Scientist: The target is a winged helix-turn-helix transcriptional regulator from the Bacteroidota/Chlorobiota group: MRIFAKTDVEMDNVELNAKKLEQLASRLKAIAHPVRIAIIEMLSNDSRLSVTEIYQLLDIEQAAASHHLNIMKNKGILESRREGKKIFYSLQNESLSEIIQCVNKCKD

The starting minibinder is: SMLERMIRQFKKIIRIVRELLPLVKKLSKYFKKKSMRKIVQMVLDHAEDVLSMMKSMGSPKLDDLIAQLEEVIQKHKDLYEELSQ

In silico complex, binder last:
């Protein structure tokens, strides 16, 4: 019988905070890049852009643009949506999107 | 130790947030102020979460890091205000 279950929960909470901290550091690092800041600027004002539009506007190779976009998506900065053969990217704004979803859910 | 692991991550975060200041200032000359304010706000939100975590741990070993993060947070708040003019 484990007498130290309270201690196990405290260790789990500390490990969870360490993982959260690593995720925050990774997200901040992803923002701290001139090309990725330019992508954020392009997608401001609720804009949606395809991969083609992004690499053409930045005047960079498609592979380079896709690389930055995947990093930003995986770190929760961007979201993507496939429409036909094209993939469109937009900002994943936690404060705006999550608030709107919460308000709609709470009305139910 | 777990505290030492977290201290290394706190130092890394403080460095990144500090490095973002000159980067955003430089790019704000070429990009819309509203877009740059949005980036600064994203950085502030993350930095404030980290500050809250550090303070909640209650360790005096974190006092210097807390002061450093508060300093760089204030610089980002000042930058946000500059981009609002």
């Amino acid at each position: 019988m484990r007498i130290f279950a309270k201690t196990d929960v405290e260790m789990d909470n500390v490990e969870l905070n360490a993982k959260k901290l690593e995720q925050l550091a990774s997200r901040l690092k992803a923002i701290a890049h001139p090309v990725r800041i330019a992508i954020i600027e392009m997608l401001s004002n609720d804009s949606r852009l395809s991969v083609t539009e992004i690499y053409q506007l930045l005047d960079i190779e498609q592979a380079a643009a896709s690389h930055h976009l995947n990093i930003m998506k995986n770190k929760g900065i961007l979201e993507s949506r496939r429409e036909g053969k094209k993939i469109f990217y937009s900002l994943q704004n936690e404060s705006l999107s999550e608030i709107i979803q919460c308000v709609n859910k709470c009305k139910d | 130790s777990m505290l030492e692991r977290m201290i290394r991550q706190f130092k890394k975060i403080i460095r990144i947030v500090r490095e973002l200041l000159p980067l955003v200032k430089k790019l704000s000359k070429y990009f819309k102020k509203k877009s740059m304010r949005k980036i600064v706000q994203m950085v502030l939100d993350h930095a404030e979460d980290v500050l809250s975590m550090m303070k909640s741990m209650g360790s005096p070993k974190l006092d210097d890091l807390i002061a450093q993060l508060e300093e760089v947070i204030q610089k980002h708040k000042d930058l946000y205000e500059e981009l609002s003019q």

All structures and binding effects here are computed, not measured.

The first mutant has isoleucine in place of Met2, lysine in place of Met36, tyrosine in place of Lys38 and leucine in place of Ile39. On the target, Met2 touches Val14, Met36 touches Ile37 and Glu41, and Ile39 touches Ile37 and Ile40; Lys38 has no steady partner. How would it fare against the parent sequence?

Colleague: Likely far worse, with no reliable placement on the target. Putting a charge against target Ile37 may be costly, but the changes' effects can't be separated.

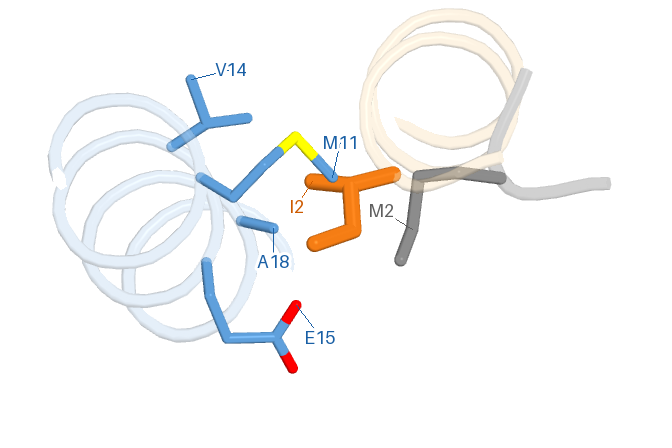
Isoleucine (orange) in place of binder Met2 (gray), with target Met11, Val14, Glu15 and Ala18 (blue). Throughout, dashed lines are the polar contacts of just the one model drawn; the discussion ignores those that don't recur across predictions.

Scientist: Binder Ile16 meets target Leu28 and Lys29, Leu23 covers target Ala32, His33, Pro34 and Ile37, and Ser35 hydrogen-bonds to target Ser44. What are phenylalanines in place of Ile16 and Leu23, with histidine in place of Ser35, likely to do to binding?

Colleague: Likely diminish it. The binder sits differently: Phe16 reaches target Leu21 and Glu22, Phe23 reaches target Lys29 and Ala32, and His35 finds no lasting contact. The rings may be too bulky for the original arrangement.

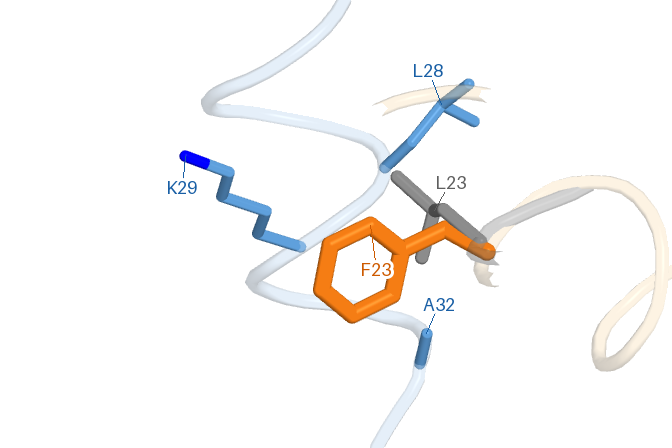
Phenylalanine in place of Leu23, the parent overlaid on the mutant's pose, with target Leu28, Lys29 and Ala32.

Scientist: Next come lysine in place of Arg5, valine in place of Leu20, serine in place of Leu23 and phenylalanine in place of Ile39. Arg5 forms a salt bridge with target Glu15; the others cover the target's Ile31-to-Ile40 stretch. Does this mutant enhance binding?

Colleague: No, predicted binding drops sharply, and no dependable pose emerges. Shortening both leucines may remove important hydrophobic packing.

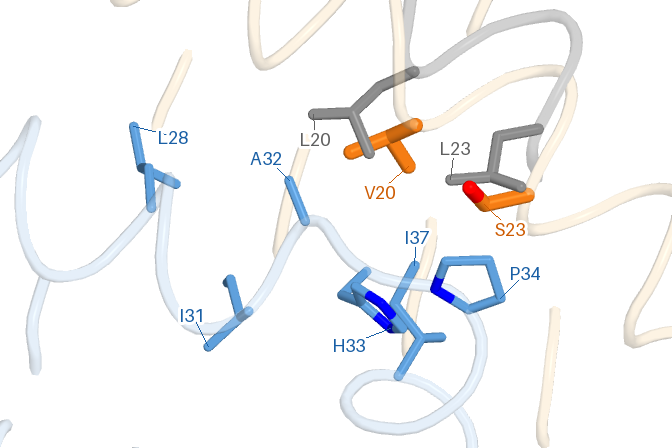
Serine in place of Leu23 and valine in place of Leu20, with target Ile31, Ala32, Pro34 and Ile37.

Scientist: Is binding impaired by glutamate in place of Ile13, alanine in place of Ile16, aspartate in place of Ser35 and phenylalanine in place of Lys38? The isoleucines cover target Leu21, Ala25, Leu28 and Lys29, and Ser35 meets target Glu41 and Ser44.

Colleague: Yes, severely in the prediction, which leaves the complex unresolved. Plausibly, one new carboxylate faces a greasy surface while the other repels target Glu41.

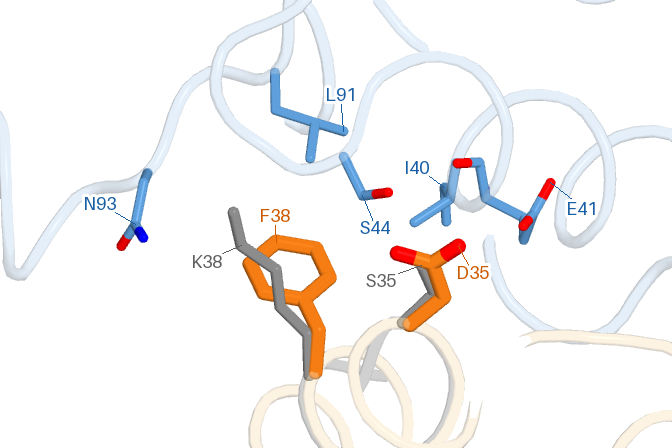
Aspartate in place of Ser35 and phenylalanine in place of Lys38, overlaid on the parent's pose, with target Glu41, Ser44 and Leu91.

Scientist: Take methionine in place of Leu23, histidine in place of Phe31, leucine in place of Ile39 and phenylalanine in place of His46. Leu23 and Ile39 share target Ile37, Phe31 touches target Ala38 and Glu41, and His46 hydrogen-bonds to target Arg27. How would that compare with the parent sequence?

Colleague: Likely much worse, and its position is uncertain. Phenylalanine cannot make histidine's hydrogen bond, which may contribute.

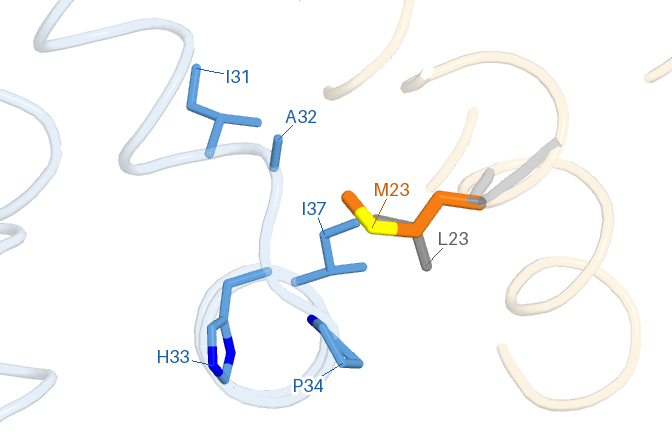
Methionine in place of Leu23, overlaid on the parent's pose, with target Ala32, His33, Pro34 and Ile37.

Scientist: What are leucine in place of Met2, tyrosine in place of Phe10, glutamine in place of Leu27 and glycine in place of Ile39 likely to do? The originals touch, respectively, target Val14; Leu21; Pro34 and Ile37; and Ile37 and Ile40.

Colleague: Likely weaken binding greatly. No convincing complex appears. Glutamine and glycine probably strip hydrophobic cover from target Ile37, and glycine can destabilize a helix.

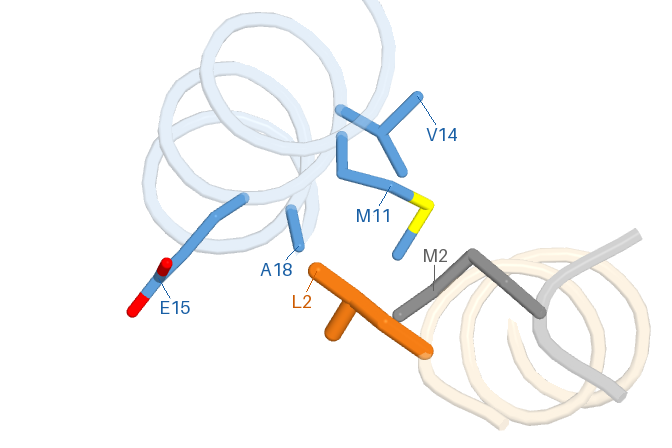
Leucine in place of Met2, with target Met11, Val14, Glu15 and Ala18.

Scientist: Does valine in place of Ile39 alone, where the binder's second helix meets target Ile37 and Ile40, enhance binding?

Colleague: Yes, it's predicted to, and this becomes the parent sequence. Val39 keeps target Ile37, while binder Met42 picks up target Ile40. Trimming one carbon may let neighbours settle while keeping the site hydrophobic.

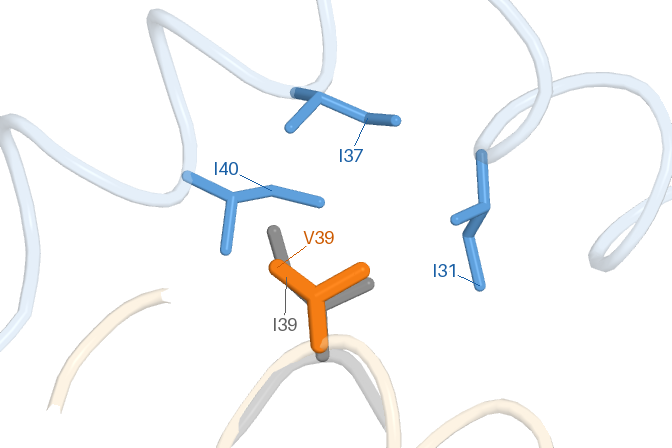
Valine in place of Ile39, with target Ile31, Ile37 and Ile40.

Scientist: Is binding impaired by tyrosine in place of Leu23, valine in place of Leu27, glutamate in place of Phe31 and glutamine in place of Met53? Both leucines touch target Pro34 and Ile37, Phe31 meets target Ala38 and Glu41, and Met53 meets target Asn17 and Leu21.

Colleague: Yes, the expected loss is large, with no trustworthy pose. Glutamate may repel target Glu41, and polar glutamine may suit target Leu21 poorly.

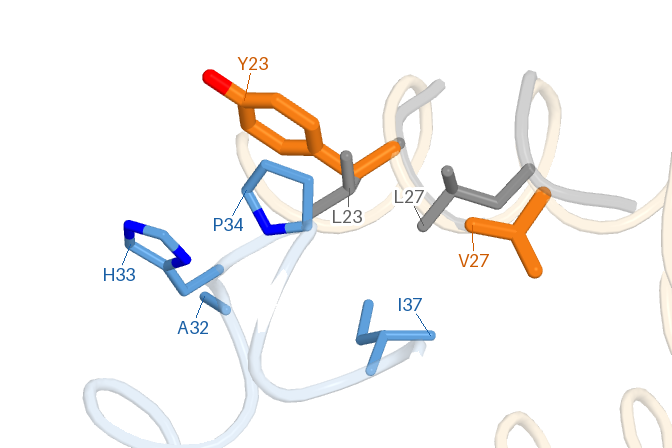
Tyrosine in place of Leu23 and valine in place of Leu27, overlaid on the parent's pose, with target Pro34 and Ile37.

Scientist: Binder Met6 lies against target Asn17, Ala18 and Leu21, Val17 touches target Leu28, and Lys32 grazes target Glu41. How would phenylalanine in place of Met6, isoleucine in place of Val17 and glutamate in place of Lys32 fare?

Colleague: Likely far worse than the parent sequence. Those contacts persist and Phe6 adds target Val14, so they don't explain it. Charge reversal near target Glu41 is one possibility.

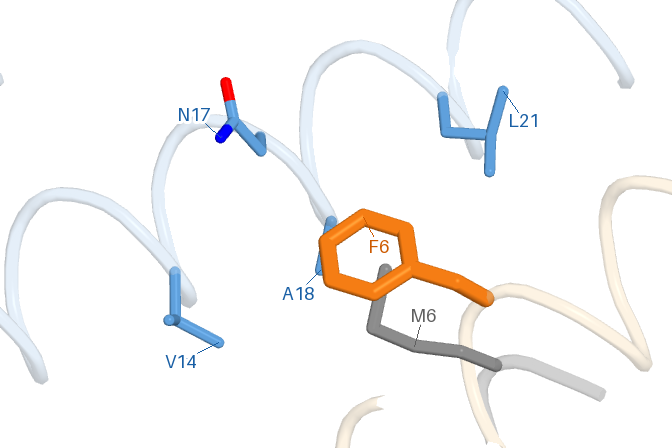
Phenylalanine in place of Met6, with target Val14, Asn17, Ala18 and Leu21.

Scientist: Now glutamate in place of Leu20, phenylalanine in place of Met42 and alanine in place of Val43. Leu20 touches target Ile31 and Ala32, Met42 touches target Ile31 and Ile40, and Val43 brushes target Leu28. What's the likely effect?

Colleague: Much weaker predicted binding, without a settled pose. Burying a charge beside target Ile31 is a plausible cause, though it isn't isolated.

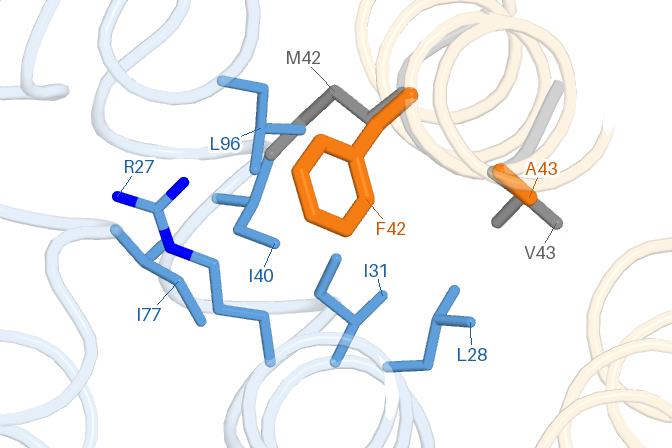
Phenylalanine in place of Met42 and alanine in place of Val43, overlaid on the parent's pose, with target Leu28, Ile31 and Ile40.

Scientist: Does isoleucine in place of Val24, which only skims target Ile37, enhance binding?

Colleague: No, predicted binding is about the same, so the parent sequence stays. Ile24 remains peripheral, which probably explains the tolerance, although binder Met36 loses contact with target Glu41.

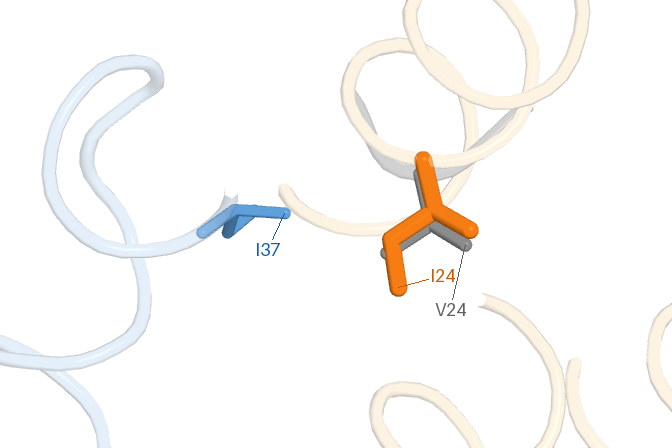
Isoleucine in place of Val24, with target Ile37.

Scientist: Is binding impaired by leucines in place of Met6 and Phe10, with isoleucines in place of Leu27 and Val43? The first pair share target Leu21, Leu27 touches target Pro34 and Ile37, and Val43 brushes target Leu28.

Colleague: Yes, it's predicted to be. Leu6 misses target Asn17, Leu10 hardly reaches target Leu21, and binder Met36 loses target Ile37. These losses may outweigh gains such as Ile43 meeting target Ile31.

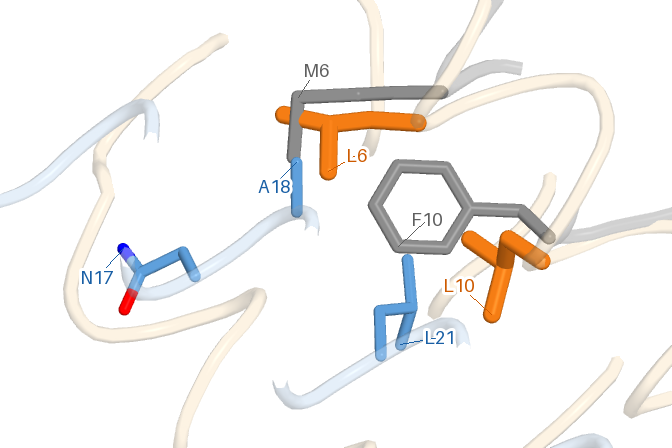
Leucines in place of Met6 and Phe10, with target Asn17, Ala18 and Leu21.

Scientist: Suppose the binder carries tyrosine in place of Met6, leucine in place of Phe10 and glutamate in place of Asp49. The first two sit against target Leu21, and Asp49 touches target Ile100. How would it fare?

Colleague: Likely better, and it becomes the parent sequence. Tyr6 covers target Val14, Asn17, Ala18 and Leu21 and hydrogen-bonds to Val14's backbone. Leu10 holds target Leu21, Glu49 reaches target Leu24, and binder Lys38 gains target Leu91. Tyrosine's hydroxyl may supply an anchor that phenylalanine and leucine lack, but no change earns sole credit.

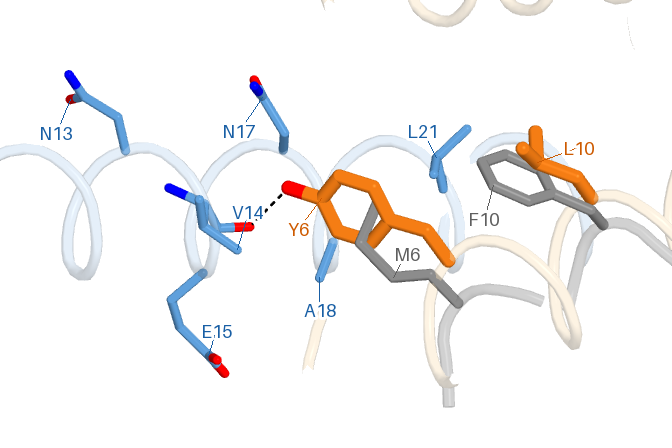
Tyrosine in place of Met6 and leucine in place of Phe10, with target Val14, Asn17, Ala18 and Leu21.

Scientist: What are leucine in place of Arg5, isoleucine in place of Val24, leucine in place of Phe31 and arginine in place of Ser35 likely to do? Arg5 forms salt bridges with target Glu15 and Glu22, Val24 skims target Ile37, Phe31 touches target Ala38 and Glu41, and Ser35 hydrogen-bonds to target Ser44.

Colleague: Likely enhance binding, so all four carry forward. Leu5 merely grazes target Ala18, Ile24 and Leu31 keep the old contacts, and Arg35 lies against target Glu41 and Ser44. Glu41 also gains a backbone hydrogen bond from binder Lys32 and regains binder Met36. A closer fit and added positive charge there may outweigh the lost salt bridges.

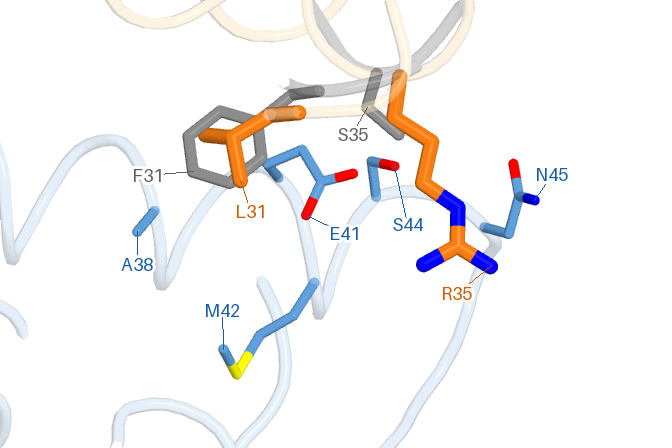
Arginine in place of Ser35 and leucine in place of Phe31, with target Ala38, Glu41 and Ser44.

Scientist: Tyr6 hydrogen-bonds to target Val14, Arg35 rests on target Glu41 and Ser44, and His46 touches target Leu24, Leu28 and Leu96 while hydrogen-bonding to target Arg27. Does a mutant with leucine in place of Tyr6, serine in place of Arg35 and methionine in place of His46 enhance binding?

Colleague: No, it reduces predicted binding. Ser35 recovers its hydrogen bond to target Ser44, but those to target Val14 and Arg27 disappear, and Met46 misses target Leu96. Packing alone may not replace those polar anchors.

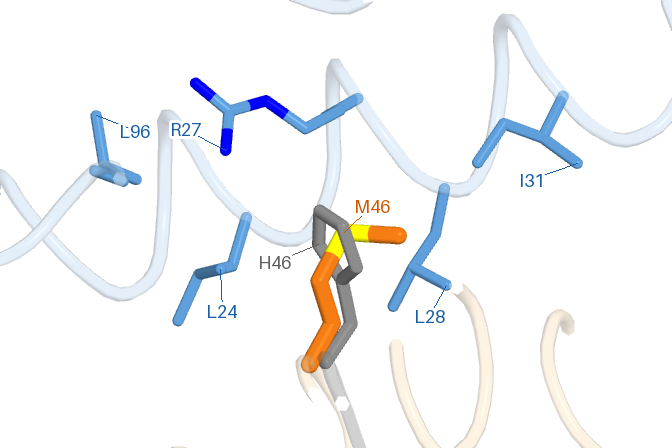
Methionine in place of His46, with target Leu24, Arg27, Leu28 and Leu96.

Scientist: Is binding impaired by methionine in place of Leu20, valine in place of Leu31 and alanine in place of Glu49? The originals touch, respectively, target Ala32; Ala38 and Glu41; and Leu24 and Leu96.

Colleague: Yes, heavily, by prediction. The binder shifts: Met20 lands on target Leu21, Leu24 and Ala25, Val31 grazes target Val14, and Ala49 has no steady partner. The shorter side chains at 31 and 49 may no longer secure the original placement.

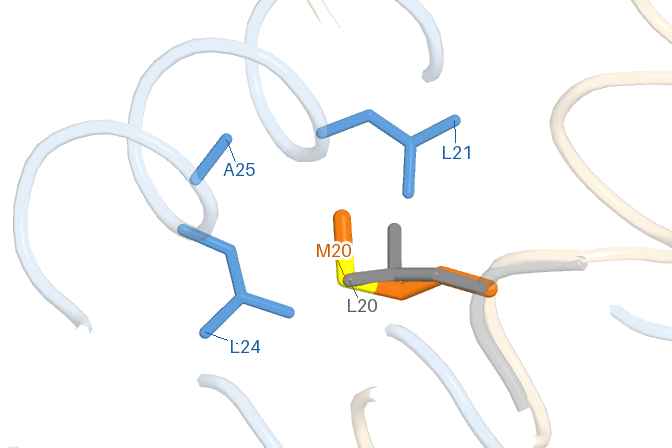
Methionine in place of Leu20, the parent overlaid on the mutant's pose, with target Leu21, Leu24 and Ala25.

Scientist: Which design is best overall?

Colleague: The one carrying Leu5, Tyr6, Leu10, Ile24, Leu31, Arg35, Val39 and Glu49. Its modelled interface is confident, and it's predicted to bind far better than the start: SMLELYIRQLKKIIRIVRELLPLIKKLSKYLKKKRMRKVVQMVLDHAEEVLSMMKSMGSPKLDDLIAQLEEVIQKHKDLYEELSQ

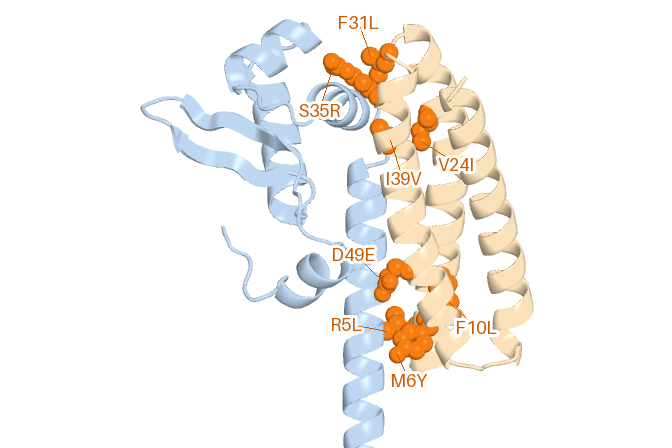
The final complex, target pale blue and binder pale orange, with side chains that differ from the start as orange spheres.

Scientist: What does this target want from a binder?

Colleague: The predictions favor a long, mostly aliphatic face. Binder Leu10, Ile13, Ile16, Val17, Val50 and Met53 cover the target helix around Leu21 and Leu28. Binder Leu20, Leu23, Leu27, Leu31, Met36, Val39 and Met42 cover the target from Ile31 to Glu41, with valine at 39 the only gain isolated in a single change.

They also favor polar groups that pack as well: binder Tyr6 bonding to target Val14's backbone, His46 bonding to target Arg27, Glu49 against target Leu24, and Arg35 beside target Glu41. They disfavor charges within the hydrophobic face, acids near target Glu41, rings at binder positions 16 and 23, and drastic shortening of packing residues, though each warning rests on mutants with several changes.